A nanobody against a Flavobacteriales helix-turn-helix protein

An isoleucine in a loop sits amid this binding site, with a tryptophan, a tyrosine and several lysines nearby. The target is a helix-turn-helix domain-containing protein from Flavobacteriales, possibly just one domain of it. All structures and binding outcomes here are computed, and none has been measured.

The target sequence is MSTIQFIGTTPNDLINQIKDEIIPSLRNELSAEFQPKEPTKYLSIAEVCEMLQIDRGTLANWRKKKILTAYGIENRVFFKRSEIDDYITQNKLN

The starting nanobody is DVQLQESGGGLVQAGGSLRLSCAASGSGSTPFMMGWWRQAPGKEREFVARIRRSGSTLLADSVKGRFTISIDSAENTLALQMNRLKPEDTAVYYCFAFNDGEYWGQGTQVTVSS

Numbering runs sequentially along each chain, not by an antibody scheme. The isoleucine is I67, in the target's K66 to T69 loop. Helices on either side supply N61, W62 and K65, and E83, D86, Y87, Q90 and N91. The nanobody meets them with its three binding loops, CDR1 to CDR3, and some framework residues. Each round edits the best design so far, called the reference.

Does F98S compromise binding? Yes, predicted binding is weaker, and the reference stays. In CDR3, F98 rests against the target's W62, I67 and Y87, whereas the serine variant has no reliable pose. A small polar side chain probably cannot cover this hydrophobic patch.

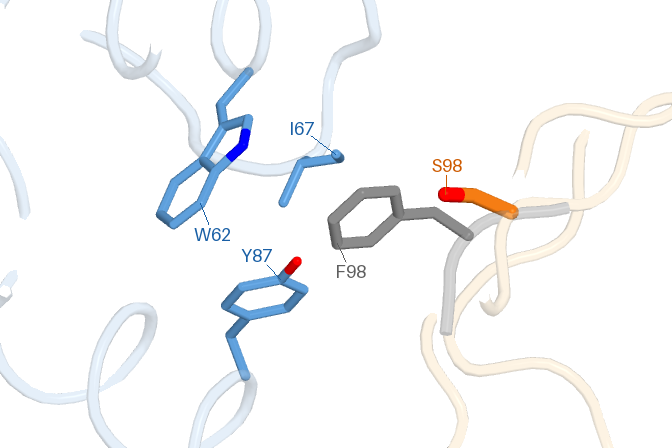
F98S beside target W62, I67 and Y87, with the old side chain gray, the new one orange and target residues blue. The close-ups each come from a single predicted structure, whose polar contacts are dashed; the description keeps to bonds found in a majority of the models.

Does F32W+F98R improve binding, or is it a liability? It is a predicted liability and is dropped. F32 in CDR1 lies against target I67, D86 and Y87, sharing two partners with F98. The variant cannot be placed confidently. Extra bulk at 32 or a charge on the hydrophobic patch could be responsible.

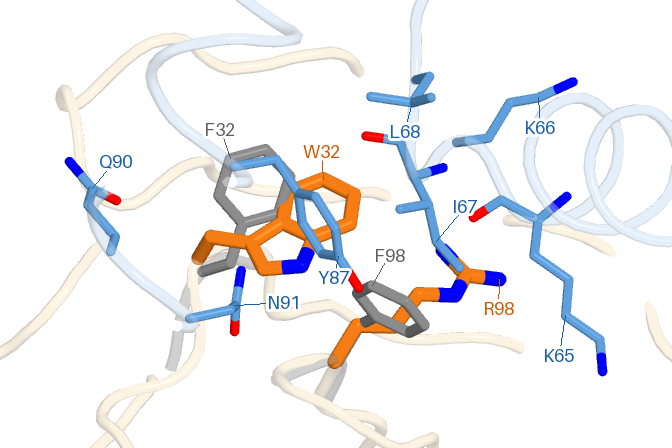
F32W+F98R laid onto the earlier pose, near target I67, L68 and Y87.

Does P31F+D100R gain or lose affinity compared with the reference? It gains predicted affinity and becomes the reference. In CDR1, P31 has no consistent contact, while F31 grazes target Q90. In CDR3, D100 brushes target N91, and R100 brushes Y87 too. Such faint contacts do not explain the gain, and neither edit can take sole credit.

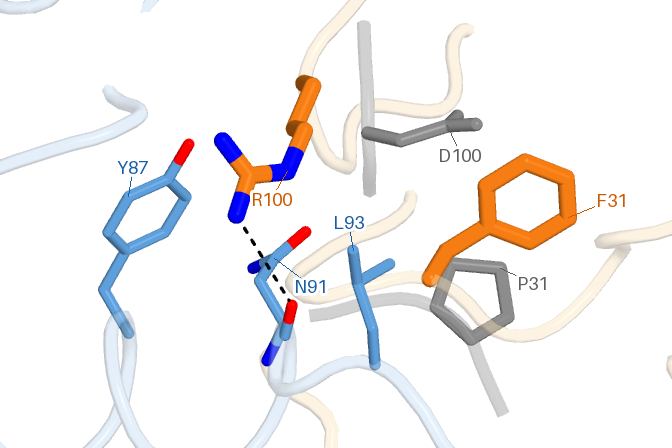
P31F+D100R with target Y87, N91 and L93.

Could you say whether R52F+N99D is a favorable change? No, it is predicted to be highly unfavorable and is discarded. R52 in CDR2 hydrogen-bonds to the target's T69 and I67 backbone and forms a salt bridge with E83. The backbone of N99, in CDR3, bonds to target Y87. No dependable pose emerges for the variant. A phenyl ring cannot supply arginine's bonds, though the added acid may also matter.

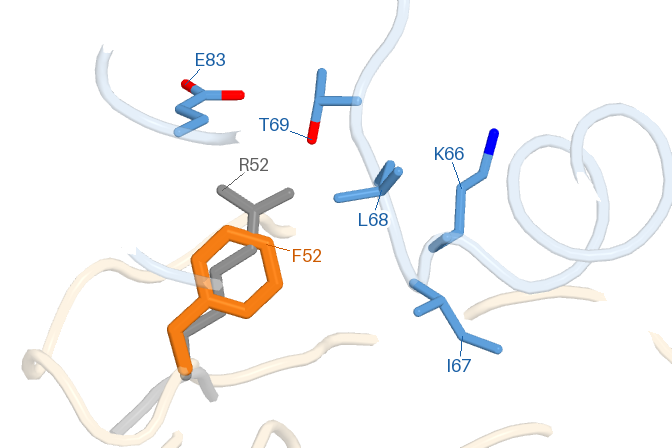
R52F with target I67, T69 and E83.

Does R53I give the target a stronger partner? Yes, a stronger one in the model, and it becomes the reference. Both side chains at this CDR2 position lie against target Q90. Elsewhere, binder N99 gains a hydrogen bond to target N91, and R100 settles against N91. The compact isoleucine may let the nanobody sit better along this helix.

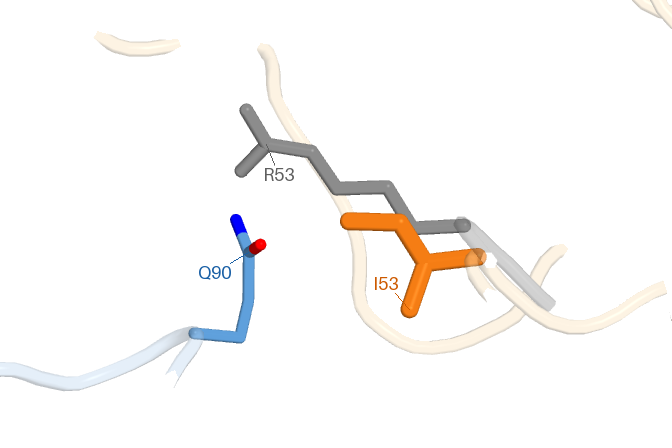
R53I beside target Q90.

Does F32N+L58R compromise binding? Yes, severely in the prediction, so the reference is unchanged. F32 now covers target I67, L68, D86 and Y87, while L58 in CDR2 only skims K66. The variant has no trustworthy pose. Asparagine gives up a broad nonpolar surface, and arginine may be repelled by the lysine, but the effects cannot be separated.

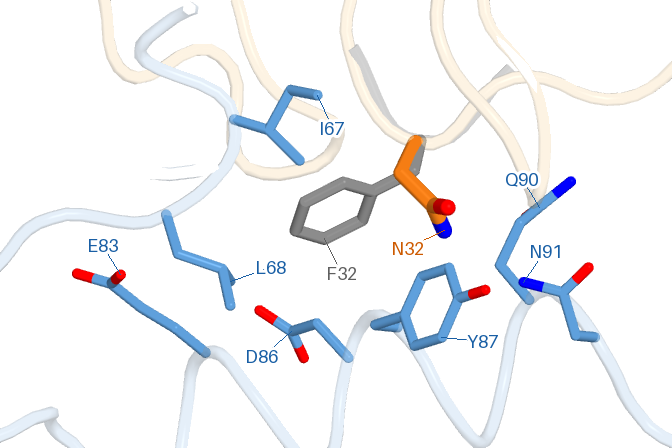
F32N laid onto the earlier pose, among target I67, L68, D86 and Y87.

Is R50S+I53V an improvement or a liability? It is a liability in the model and is set aside. R50 in CDR2 hydrogen-bonds to the target's K66 backbone, whereas S50 makes no lasting contact. V53 only brushes D86 and Q90, where isoleucine sits firmly on Q90. Binder R52 picks up a bond to the K66 backbone, apparently too little to offset two shorter side chains.

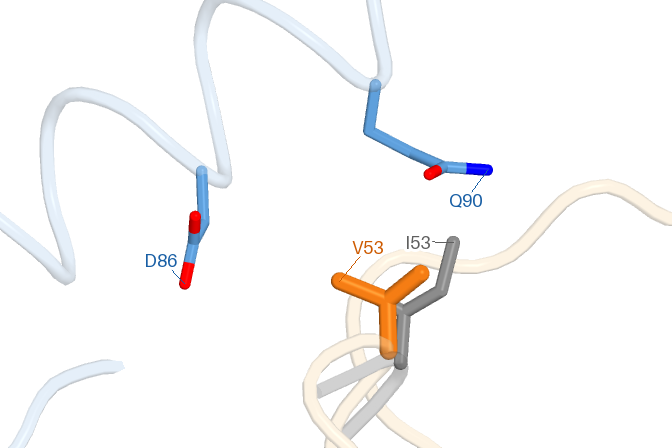
I53V with target D86 and Q90.

Does R52M+R100D gain or lose affinity? It loses a great deal of predicted affinity and is not kept. M52 merely grazes target I67, without arginine's hydrogen bonds or E83 salt bridge. D100 only skims N91, to which R100 bonds. Binder R50 and N99 lose hydrogen bonds too, despite new contacts from T30 and M33. Methionine's length seems a poor substitute for a charged, bonding tip.

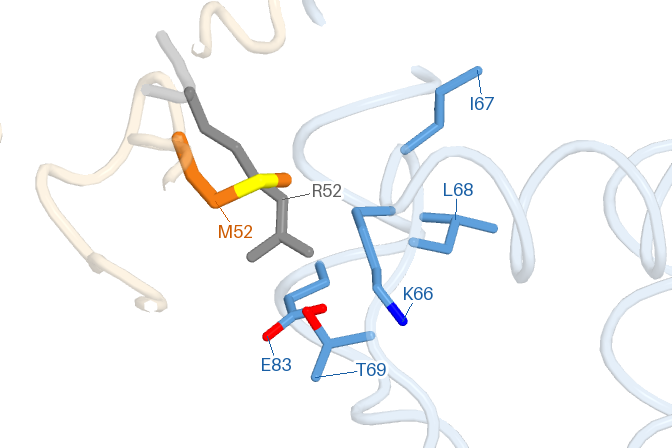
R52M with target I67, T69 and E83.

Is F32Y+F96R a favorable change? No, it is computed to be far worse, and the reference holds. Tyrosine adds a hydroxyl to the ring lying on target I67, L68, D86 and Y87. Arginine replaces a CDR3 ring that rests on K65 and I67. The pose becomes uncertain. A positive charge beside K65 is a plausible cause, though this pair alone cannot show it.

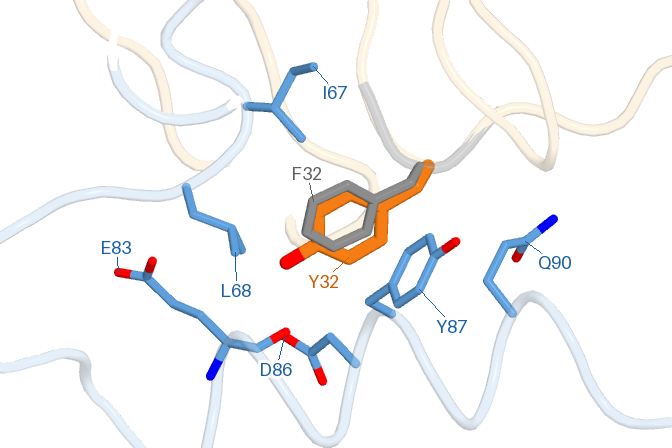
F32Y laid onto the earlier pose, near target I67, E83 and Y87.

Could you check whether I53K+N99E makes a stronger partner? No, it makes a much weaker predicted partner and is dropped. K53 hardly reaches target Q90, and E99 brushes Y87 and N91 without asparagine's hydrogen bond to N91. Binder F32 gains contact with Q90, but R50, R100 and E102 each lose an interaction. These uncharged target amides may suit neutral neighbors at 53 and 99.

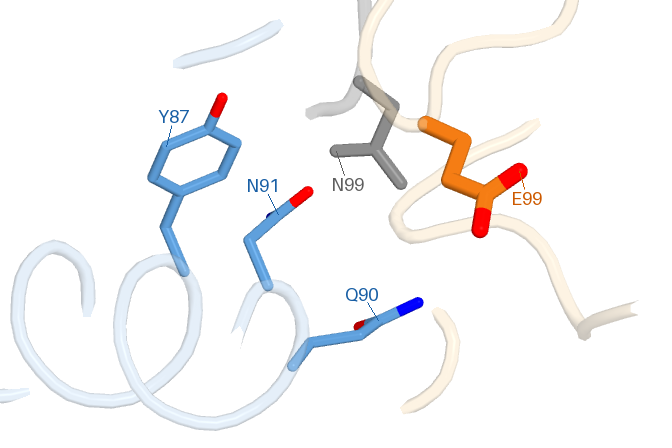
N99E with target Y87, Q90 and N91.

Does F31R+F96W compromise binding? Yes, the predicted loss is large, and the reference remains. F31 only grazes target Q90, while F96 sits against K65 and I67. The variant finds no convincing pose. Position 96 may tolerate extra bulk as poorly as charge, although both of its replacements come with a second edit.

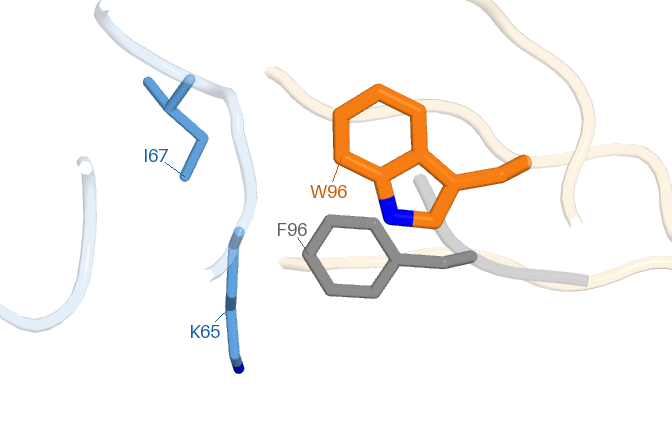
F96W beside target K65 and I67.

Does F32L+R100L help, or is it a liability? It is a serious predicted liability and is discarded. L32 keeps target D86 and Y87 but loses I67 and L68. L100 lies against N91 without arginine's hydrogen bond. The pose shifts, bringing binder I53 onto D86 and costing R52 its bond to T69. Leucine may be too small to span the target's loop and helix.

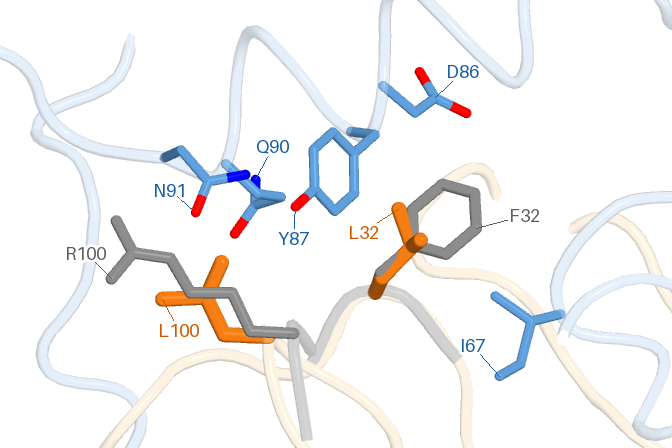
F32L+R100L with target I67, D86, Y87 and N91, the old binder laid onto the new pose.

Does T30G+F32Y gain or lose affinity? It gains affinity in the model and becomes the reference. In CDR1, G30 gives up threonine's hydrogen bond to target Q90 and only brushes it. Y32 keeps the ring's contacts with I67, L68, D86 and Y87 and adds a hydrogen bond to the E83 backbone. That bond may help, as may glycine's flexibility. Tyrosine evidently can fit here, which points to F96R in the earlier pairing.

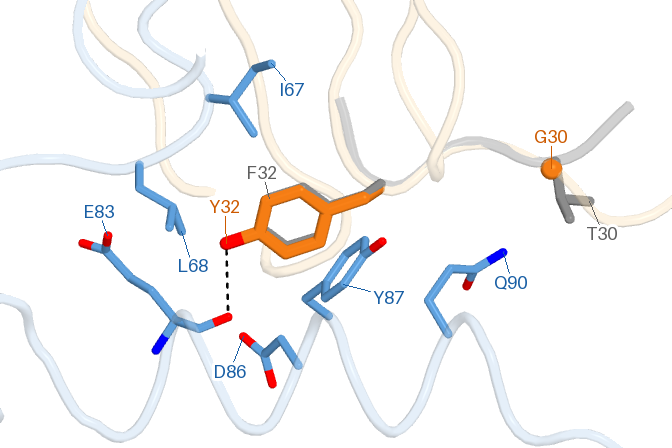
T30G+F32Y with target I67, E83, Y87 and Q90.

Would you call Y32L+R100L favorable? No, it is expected to bind far more weakly and is not kept. Leucine at 32 has neither the ring nor the hydroxyl that reaches target E83, and the second edit removes the arginine resting on N91. No reliable pose results. This echoes the earlier leucine pair and again leaves the blame undivided.

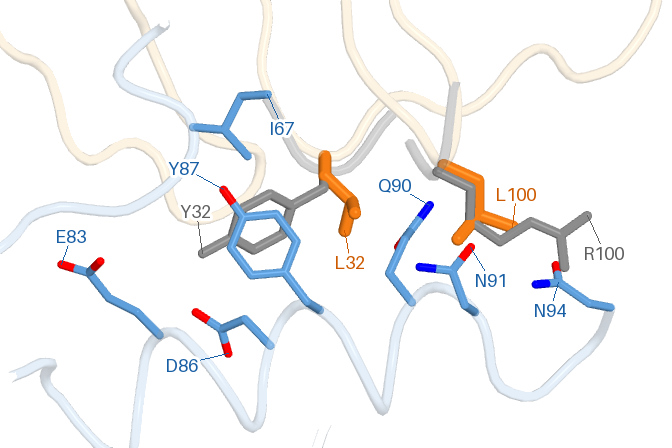
Y32L+R100L with target I67, E83, Y87 and N91.

Does Y32T+R52W give the target a stronger partner? No, a far weaker one by prediction, so the reference stays. Both original side chains engage target I67 and E83, and the variant cannot be positioned with confidence. Threonine is probably too short to replace the ring, and tryptophan cannot form a salt bridge.

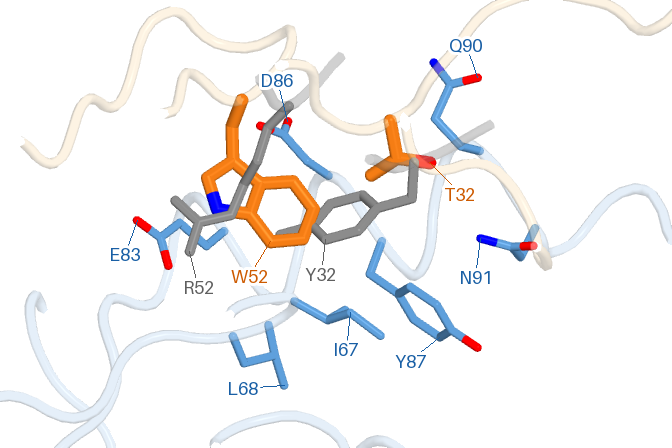
Y32T+R52W with target I67, L68, E83 and Y87.

Does G30R+R52T compromise binding? Yes, modelled binding falls sharply, and the pair is dropped. R30 lies against target Q90 and bonds to it through its own backbone, where glycine only grazes it. Binder S54 also gains a bond to D86, and L58 settles on K66. But T52 has no stable contact, and losing arginine's links to I67, T69 and E83 probably outweighs those gains.

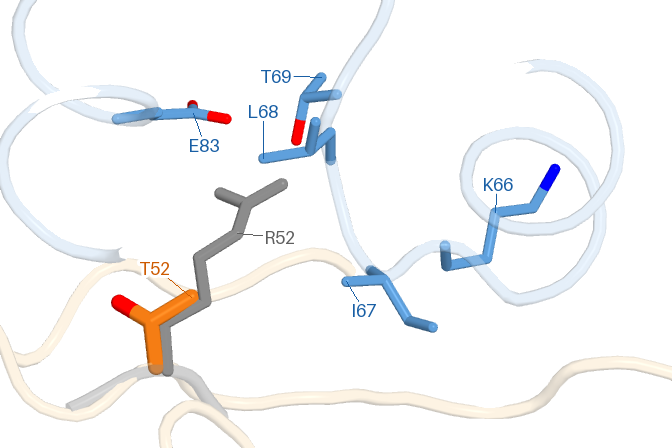
R52T with target I67, T69 and E83.

The best design overall carries T30G+P31F+F32Y+R53I+D100R. It is predicted to bind far better than the start, with moderate confidence in its interface.

Its sequence is DVQLQESGGGLVQAGGSLRLSCAASGSGSGFYMMGWWRQAPGKEREFVARIRISGSTLLADSVKGRFTISIDSAENTLALQMNRLKPEDTAVYYCFAFNRGEYWGQGTQVTVSS

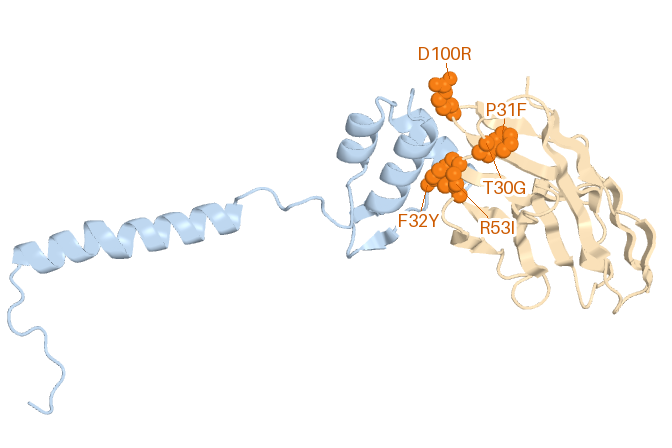
The final complex, with the target pale blue, the binder pale orange and side chains that differ from the start as orange spheres.

What does this target want from a binder? The predictions favor aromatic rings around its I67: phenylalanine at binder positions 96 and 98, and tyrosine or phenylalanine at 32, where tyrosine also bonds to the E83 backbone. They favor arginines at 50 and 52 for the target's loop backbone and T69, with R52 bridging to E83. Along the target's Q90 and N91, they favor isoleucine at 53, asparagine at 99 and arginine at 100. Binder W37, W104 and E102 meet target K65, and F47 meets K66, though none is tested by an edit.

The predictions disfavor small or charged replacements for the central rings, tryptophan at 32 or 96, acids at 99 or 100, and every replacement tried for R52. Only F98S and R53I are tested alone, so the other preferences are inferred from paired edits.